The starting design is a nanobody modelled against a bacterial nuclear transport factor 2 family protein. Its CDR1 rests near the target's strand residues A39 and H41, its CDR2 meets a hydrophobic patch, and its CDR3 lies along a helix and a neighbouring loop.

Target sequence: MLTEAIFDDLEQAWSDKDIDRLVSLFTPDCLYEDLALGARHEGHAGVREFAEGVFATMPDFTLRFPVRLVTPERGSSHWTISAHWNGPFEGIDRTGHPIEFHGLSSYVFRDGRIAHNIDCWDYVAMIKAFGVLPLDLAALPTAK

Starting nanobody: EVQLVESGGGLVQAGGSLRLSCVASGIIFGLYVMAWYRQPPGNERDWVATIFGAYLSYADSVKGRFTVSRDNAKNTLYLQMNSLEPEDTATYYCWDQFRRIWGQGTLVTVSS

This is the structural model for those sequences.
Amino acid sequence: MLTEAIFDDLEQAWSDKDIDRLVSLFTPDCLYEDLALGARHEGHAGVREFAEGVFATMPDFTLRFPVRLVTPERGSSHWTISAHWNGPFEGIDRTGHPIEFHGLSSYVFRDGRIAHNIDCWDYVAMIKAFGVLPLDLAALPTAK
Amino acid sequence: EVQLVESGGGLVQAGGSLRLSCVASGIIFGLYVMAWYRQPPGNERDWVATIFGAYLSYADSVKGRFTVSRDNAKNTLYLQMNSLEPEDTATYYCWDQFRRIWGQGTLVTVSS
Repeated sequence: MLTEAIFDDLEQAWSDKDIDRLVSLFTPDCLYEDLALGARHEGHAGVREFAEGVFATMPDFTLRFPVRLVTPERGSSHWTISAHWNGPFEGIDRTGHPIEFHGLSSYVFRDGRIAHNIDCWDYVAMIKAFGVLPLDLAALPTAK
Repeated sequence: EVQLVESGGGLVQAGGSLRLSCVASGIIFGLYVMAWYRQPPGNERDWVATIFGAYLSYADSVKGRFTVSRDNAKNTLYLQMNSLEPEDTATYYCWDQFRRIWGQGTLVTVSS
């Protein structure tokens, strides 16, 4: 019953910012984890709040799944995100700054829905995407 | 409704220390991309520190003296301020990027 089409549904729900559709893809007692942020979001309410934060931060968030693996009980994906930042970062207005990053996820399925979602992504890549050198290299005593 | 409430401000002698707290009410899902800002009297709001997951960064004027940290179990962001100087006198605010809200602020006054 469950096929790779669930990733088309996820792509569309995330990219269209359709939170009602997004949460419907999860079991009511789901767990959504983000290992990069050290976060866990419980149930539809947790997924909804996380998605709201993502859309507030990246209003033009677009998600794709170039690699998809599905079995009846488990899945995995490689995903990519394109967006622009909305707001400040490190005291600088970064609104409109381009963001591109990718990650891997694992899934546990139950009743044709996602019961457990674990995201893992490289937030060093995210930090590097914020403008030209947010790090202050001038403080290095041997720089030259 | 989520609100951020800062506390721990007050009057301190130069060279002293204070620890500020920023507590998020009504939310149990955590504080992930957060910052401290400060507004000196009669001036604009200046960036102090950022926390993004495990990534921490600081304005040059506070490096080595201030430390930001987070306790997600308590939905609380902290700013430990050591070796305070009169120039650190300001109202201190926390910023939550995910919820795009400011706290109400807590006044820190550093006397010479």

Every structure and outcome here is a prediction, with no binding measurements behind it. Residues are numbered sequentially along each chain, not by an antibody scheme. All replacements are in the binder, and each mutant is built from and compared with the working design, the best so far.

Would Y32L be a step backward for this binder? No, the prediction is more like standing still. The CDR1 tyrosine packs against the target's L37, A39 and H41, while leucine reaches only A39. The binder's I28 picks up target E49, perhaps compensating. The working design keeps tyrosine.

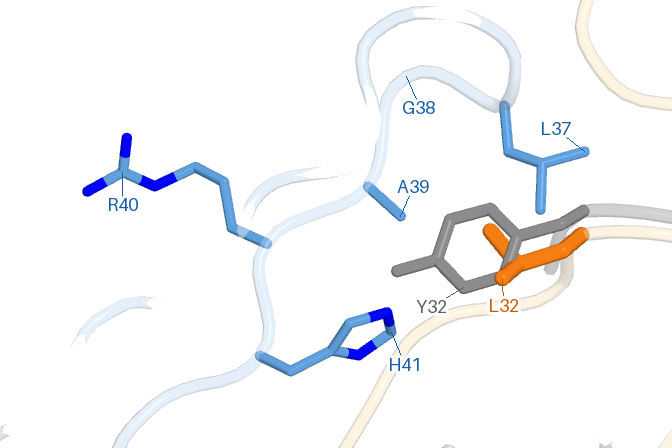
Y32L is shown beside target L37, A39 and H41, with the old side chain gray, the new one orange and target residues blue. Only one of the repeated predictions is pictured each time, with dashes for its possible hydrogen bonds; the description keeps to bonds found in a majority of the models.

Does Y55R/R100Q hurt predicted binding? No, it helps. In CDR2, arginine gives up tyrosine's contact with target F89 but forms a salt bridge with E90, packs on V132 and hydrogen-bonds to the L133 backbone. In CDR3, glutamine preserves the old arginine's hydrogen bond to the backbone of target N86. Neither replacement can take sole credit, and both enter the working design.

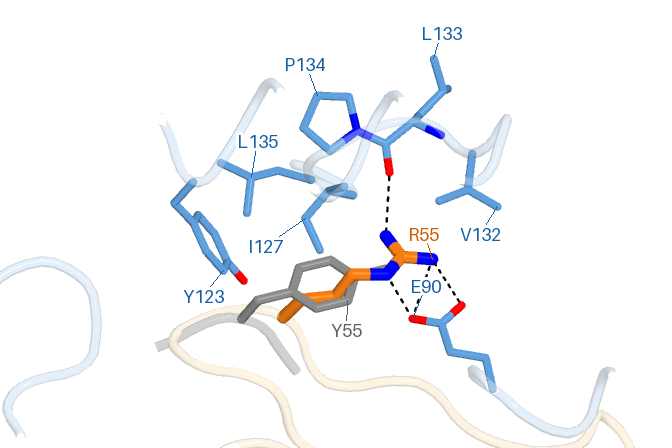
Y55R is shown with target E90, I127, V132 and L133.

After F52L, does modelled binding go down? Yes, it drops. This CDR2 phenylalanine sits among the target's L37, F89, W121, Y123, M126 and I127. Leucine retains only L37, F89 and I127, suggesting that hydrophobicity alone is insufficient and the patch needs a broad ring to fill it. F52 stays.

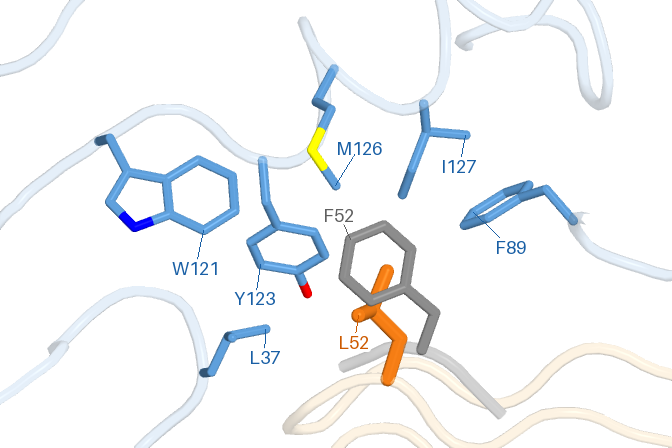
F52L is shown among target L37, F89, W121, Y123, M126 and I127.

Is V33I/T50D likely to strengthen binding? No, it is predicted to weaken it greatly. Isoleucine in CDR1 adds target W85 to valine's contact with F89. In CDR2, threonine's packing on target E90 gives way to an aspartate hydrogen bond with that residue's backbone. Placing one acid beside another may be costly, though the paired replacements leave the cause uncertain. Both are dropped.

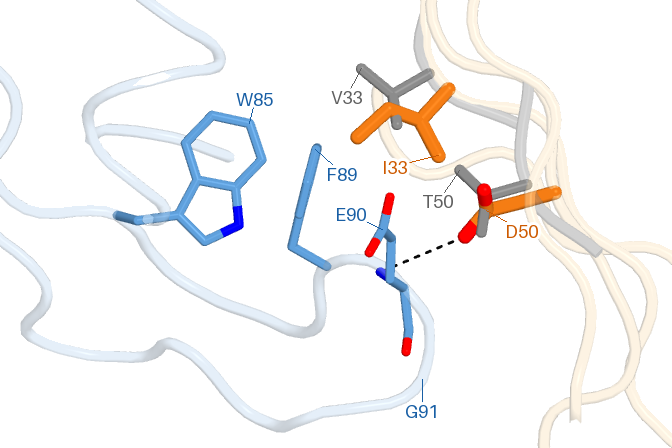
V33I/T50D is shown with target W85, F89 and E90.

What does T50R do to predicted binding? It impairs it severely. Arginine might seem a natural partner for target E90, which threonine touches, but the mutant has no reliable docked position. Taken with the aspartate result, this suggests the site has little tolerance for a larger, charged side chain of either sign. Threonine remains.

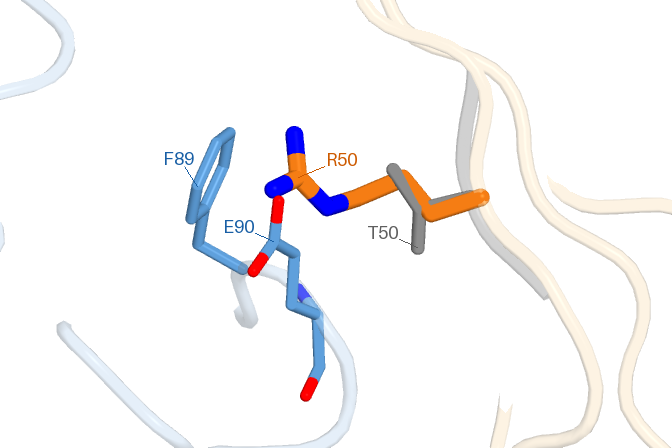
T50R is laid onto the earlier design's pose near target F89 and E90.

Would F29A help or hurt the interaction? It is predicted to help. In the working design, this CDR1 phenylalanine lies against target R40, whereas alanine touches H41. A small side chain may let the loop settle more comfortably against the strand, although the contacts alone do not establish why. Alanine is carried forward.

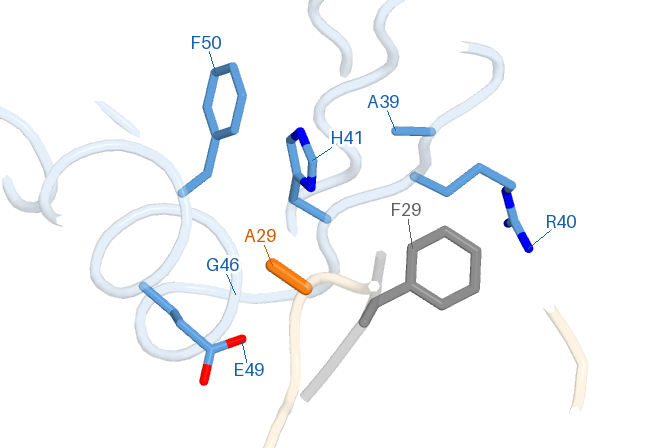
F29A is shown near target R40, H41 and E49.

Would A29M/S57Y set the binder back? Yes, predicted binding worsens sharply. Alanine rests on target H41, and the CDR2 serine hydrogen-bonds to E90. With both enlarged, the model finds no convincing placement. Crowding at either site is plausible, and neither replacement is kept.

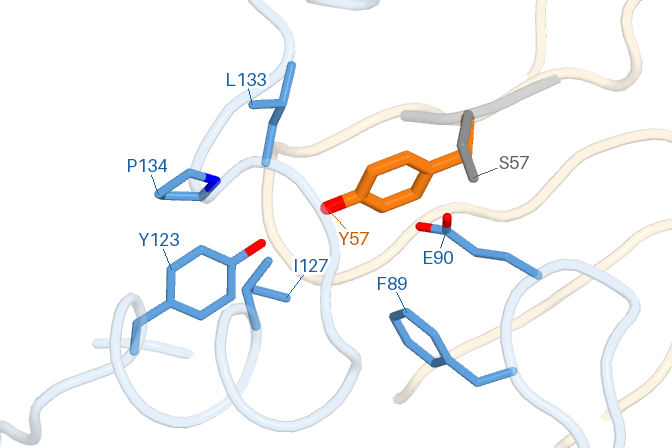
S57Y is laid onto the earlier design's pose near target F89, E90 and I127.

Does G26I hurt the binder's predicted binding? Yes, it does. Neither residue makes a steady target contact, yet the binder shifts. Its A29 and Y32 lose target H41, and Y32 moves toward A36 and Y123. Glycine may permit a CDR1 backbone shape that branched isoleucine resists, so a residue outside the interface can still matter. G26 stays.

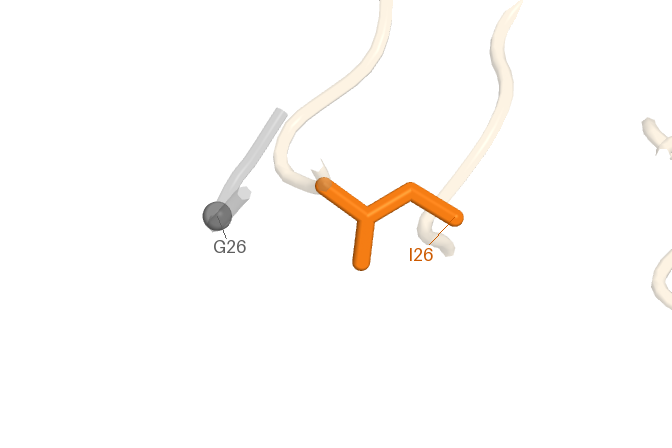
G26I is shown with the old binder laid onto the new pose and no target residue close enough to draw.

With Q97S, is binding expected to fall? Yes, it falls. The CDR3 glutamine packs on target W85 and hydrogen-bonds to the N86 backbone, while its own backbone bonds to T57. Serine merely grazes T57 and P88. It is polar too, but apparently too short to do the same job, so glutamine remains.

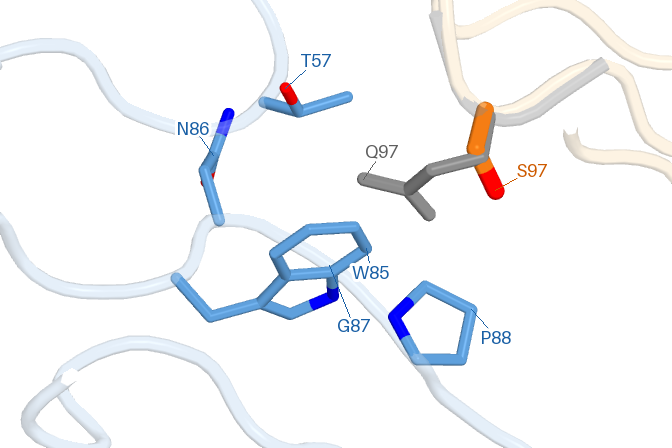
Q97S is shown with target T57, W85, N86 and P88.

Is I28L/A29S/R55Y likely to strengthen binding? Yes, the prediction improves. Where isoleucine only brushes target E49, leucine packs on A45 and E49. Serine stays small while adding hydrogen bonds to H41 and E49, and the backbone at both CDR1 positions bonds to E49. The restored tyrosine exchanges arginine's salt bridge for a hydrogen bond to target E90 and packs on Y123 and I127. Better CDR1 anchoring is a plausible explanation, but no replacement is isolated. This mutant becomes the working design.

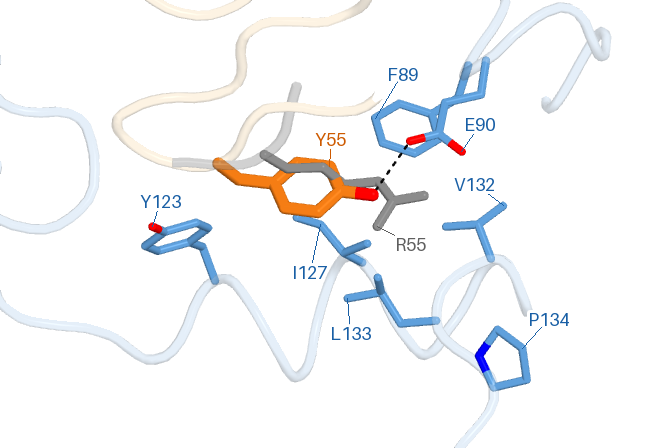
R55Y is shown with target E90, Y123 and I127.

How does Y32P/L56I/Q100R affect modelled binding? It impairs it. Proline keeps target L37 but loses tyrosine's contacts with G38 and A39, and may constrain CDR1. Arginine still touches target A56 but lacks glutamine's hydrogen bonds to N86. Position 56 in CDR2 has no steady contact either way. Either loss could contribute, and the mutant is set aside.

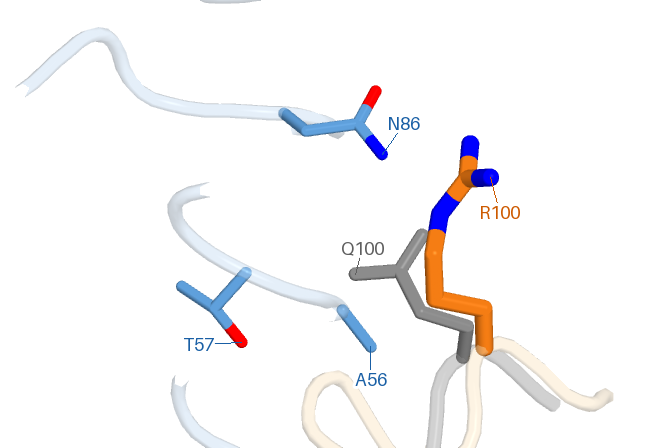
Q100R is shown with target A56, T57 and N86.

Would L28R/S29V/Y55D help or hurt? It hurts badly in the prediction, leaving no dependable pose. Valine cannot make serine's side-chain hydrogen bonds to target H41 and E49, and arginine replaces a leucine that packs on A45. Aspartate removes the ring lying on target Y123 and I127 and would put negative charge near E90. These are possible causes only, and the working design stands.

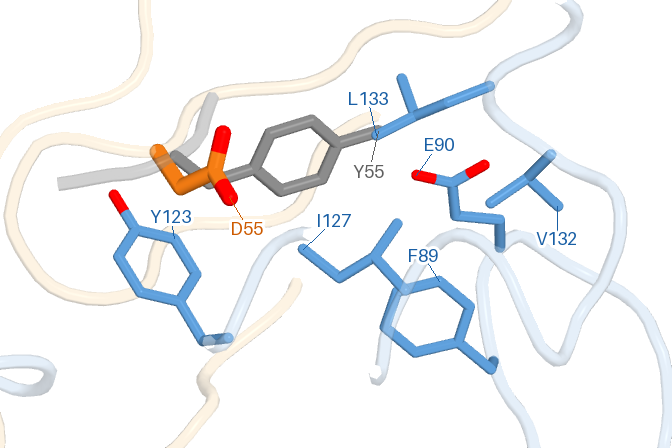
Y55D is laid onto the earlier design's pose near target E90, Y123 and I127.

Would F52S/G53E/F98I be a step backward? Yes, a large one in the model. Serine all but abandons the target's hydrophobic patch. In CDR3, isoleucine loses phenylalanine's packing on target L37 and F50. Glutamate reaches target G38, which the CDR2 glycine does not, but that seems little compensation for two missing rings. Nothing is carried forward.

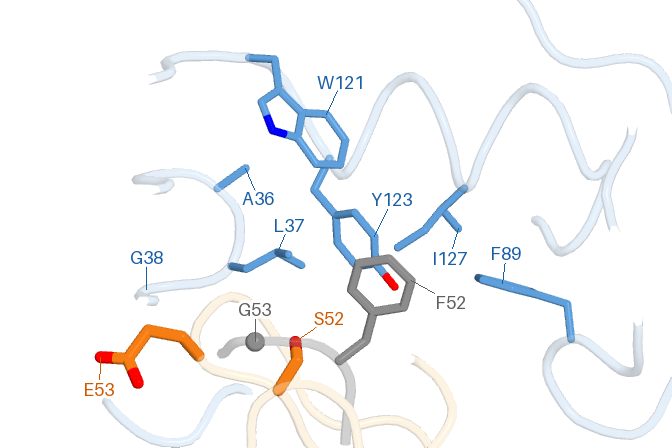
F52S/G53E is shown with target L37, G38, F89, W121 and Y123.

Does S57G/Q97R harm predicted binding? Yes, severely, and no trustworthy pose emerges. Glycine lacks the hydroxyl that serine offers target E90. Arginine is longer than glutamine and charged, so it may fit poorly among target T57, W85 and N86. Their separate effects are unknown, and both are discarded.

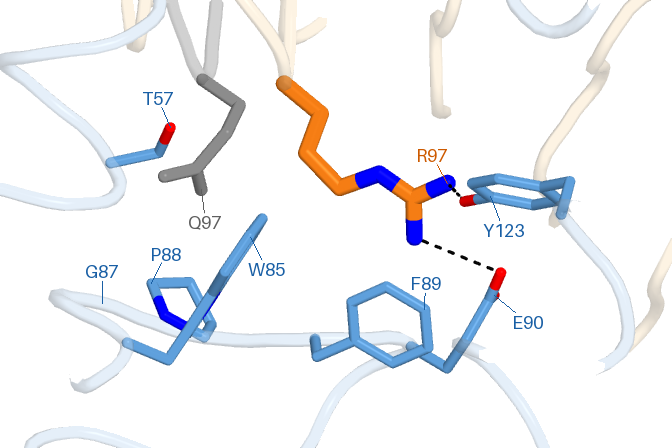
Q97R is shown with target T57, W85 and P88.

After A54G, does computed binding go down? No, it stays about level. Both residues only skim target A36 and Y123, so this CDR2 methyl group appears to contribute little. The working design keeps alanine.

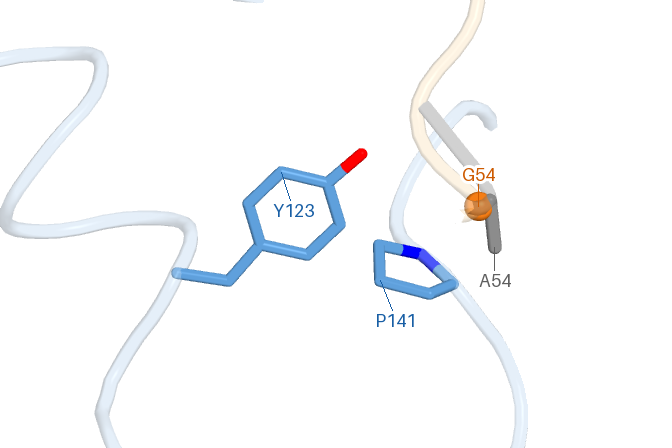
A54G is shown near target Y123 and P141.

Is L28H/S29D/Y32K likely to strengthen binding? No, it is predicted to weaken it. Histidine hydrogen-bonds to target E49 but loses leucine's contact with A45. Aspartate gives up serine's side-chain hydrogen bonds and sits close to the like-charged E49, while the binder's R99 loses its salt bridge there. Lysine trades tyrosine's contacts with target L37 and G38 for H41 and F50. Charge repulsion is a reasonable suspect, though untested alone, and the mutant is not adopted.

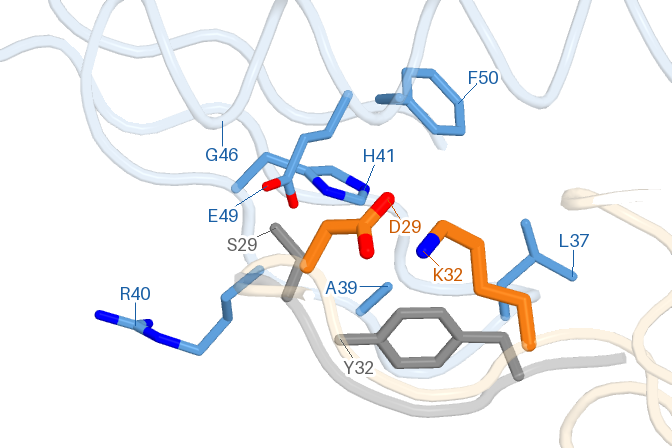
S29D/Y32K is shown with target L37, A39, H41, E49 and F50.

The best design overall is therefore the one reached with I28L/A29S/R55Y. It differs from the start by I28L/F29S/R100Q, is predicted to bind far better, and has a confidently modelled interface.

Final nanobody: EVQLVESGGGLVQAGGSLRLSCVASGILSGLYVMAWYRQPPGNERDWVATIFGAYLSYADSVKGRFTVSRDNAKNTLYLQMNSLEPEDTATYYCWDQFRQIWGQGTLVTVSS

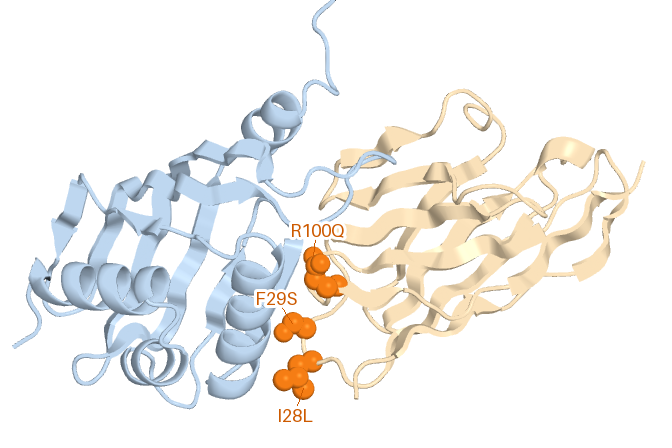
The final complex shows the target in pale blue and the binder in pale orange, with side chains that differ from the start as orange spheres.

What does this target want from a binder? The predictions favor a broad aromatic ring at binder position 52, filling the patch around target L37, F89, W121 and M126, and glutamine at 97, reaching W85 and the N86 backbone. At 29 they favor a small side chain, with serine able to bond to target H41 and E49. With less certainty about their individual roles, they also support L28 against target A45, F98 against F50, R99 paired with E49, and Q100 bonding to N86.

Around target E90, the favored designs carry serine at 57, tyrosine or arginine at 55, and threonine at 50. Position 54 tolerates glycine and 32 tolerates leucine. The predictions argue against shrinking F52 or Q97, putting a charge at 50 or replacing G26 with a bulky residue, and they suggest keeping acidic side chains away from target E49 and E90.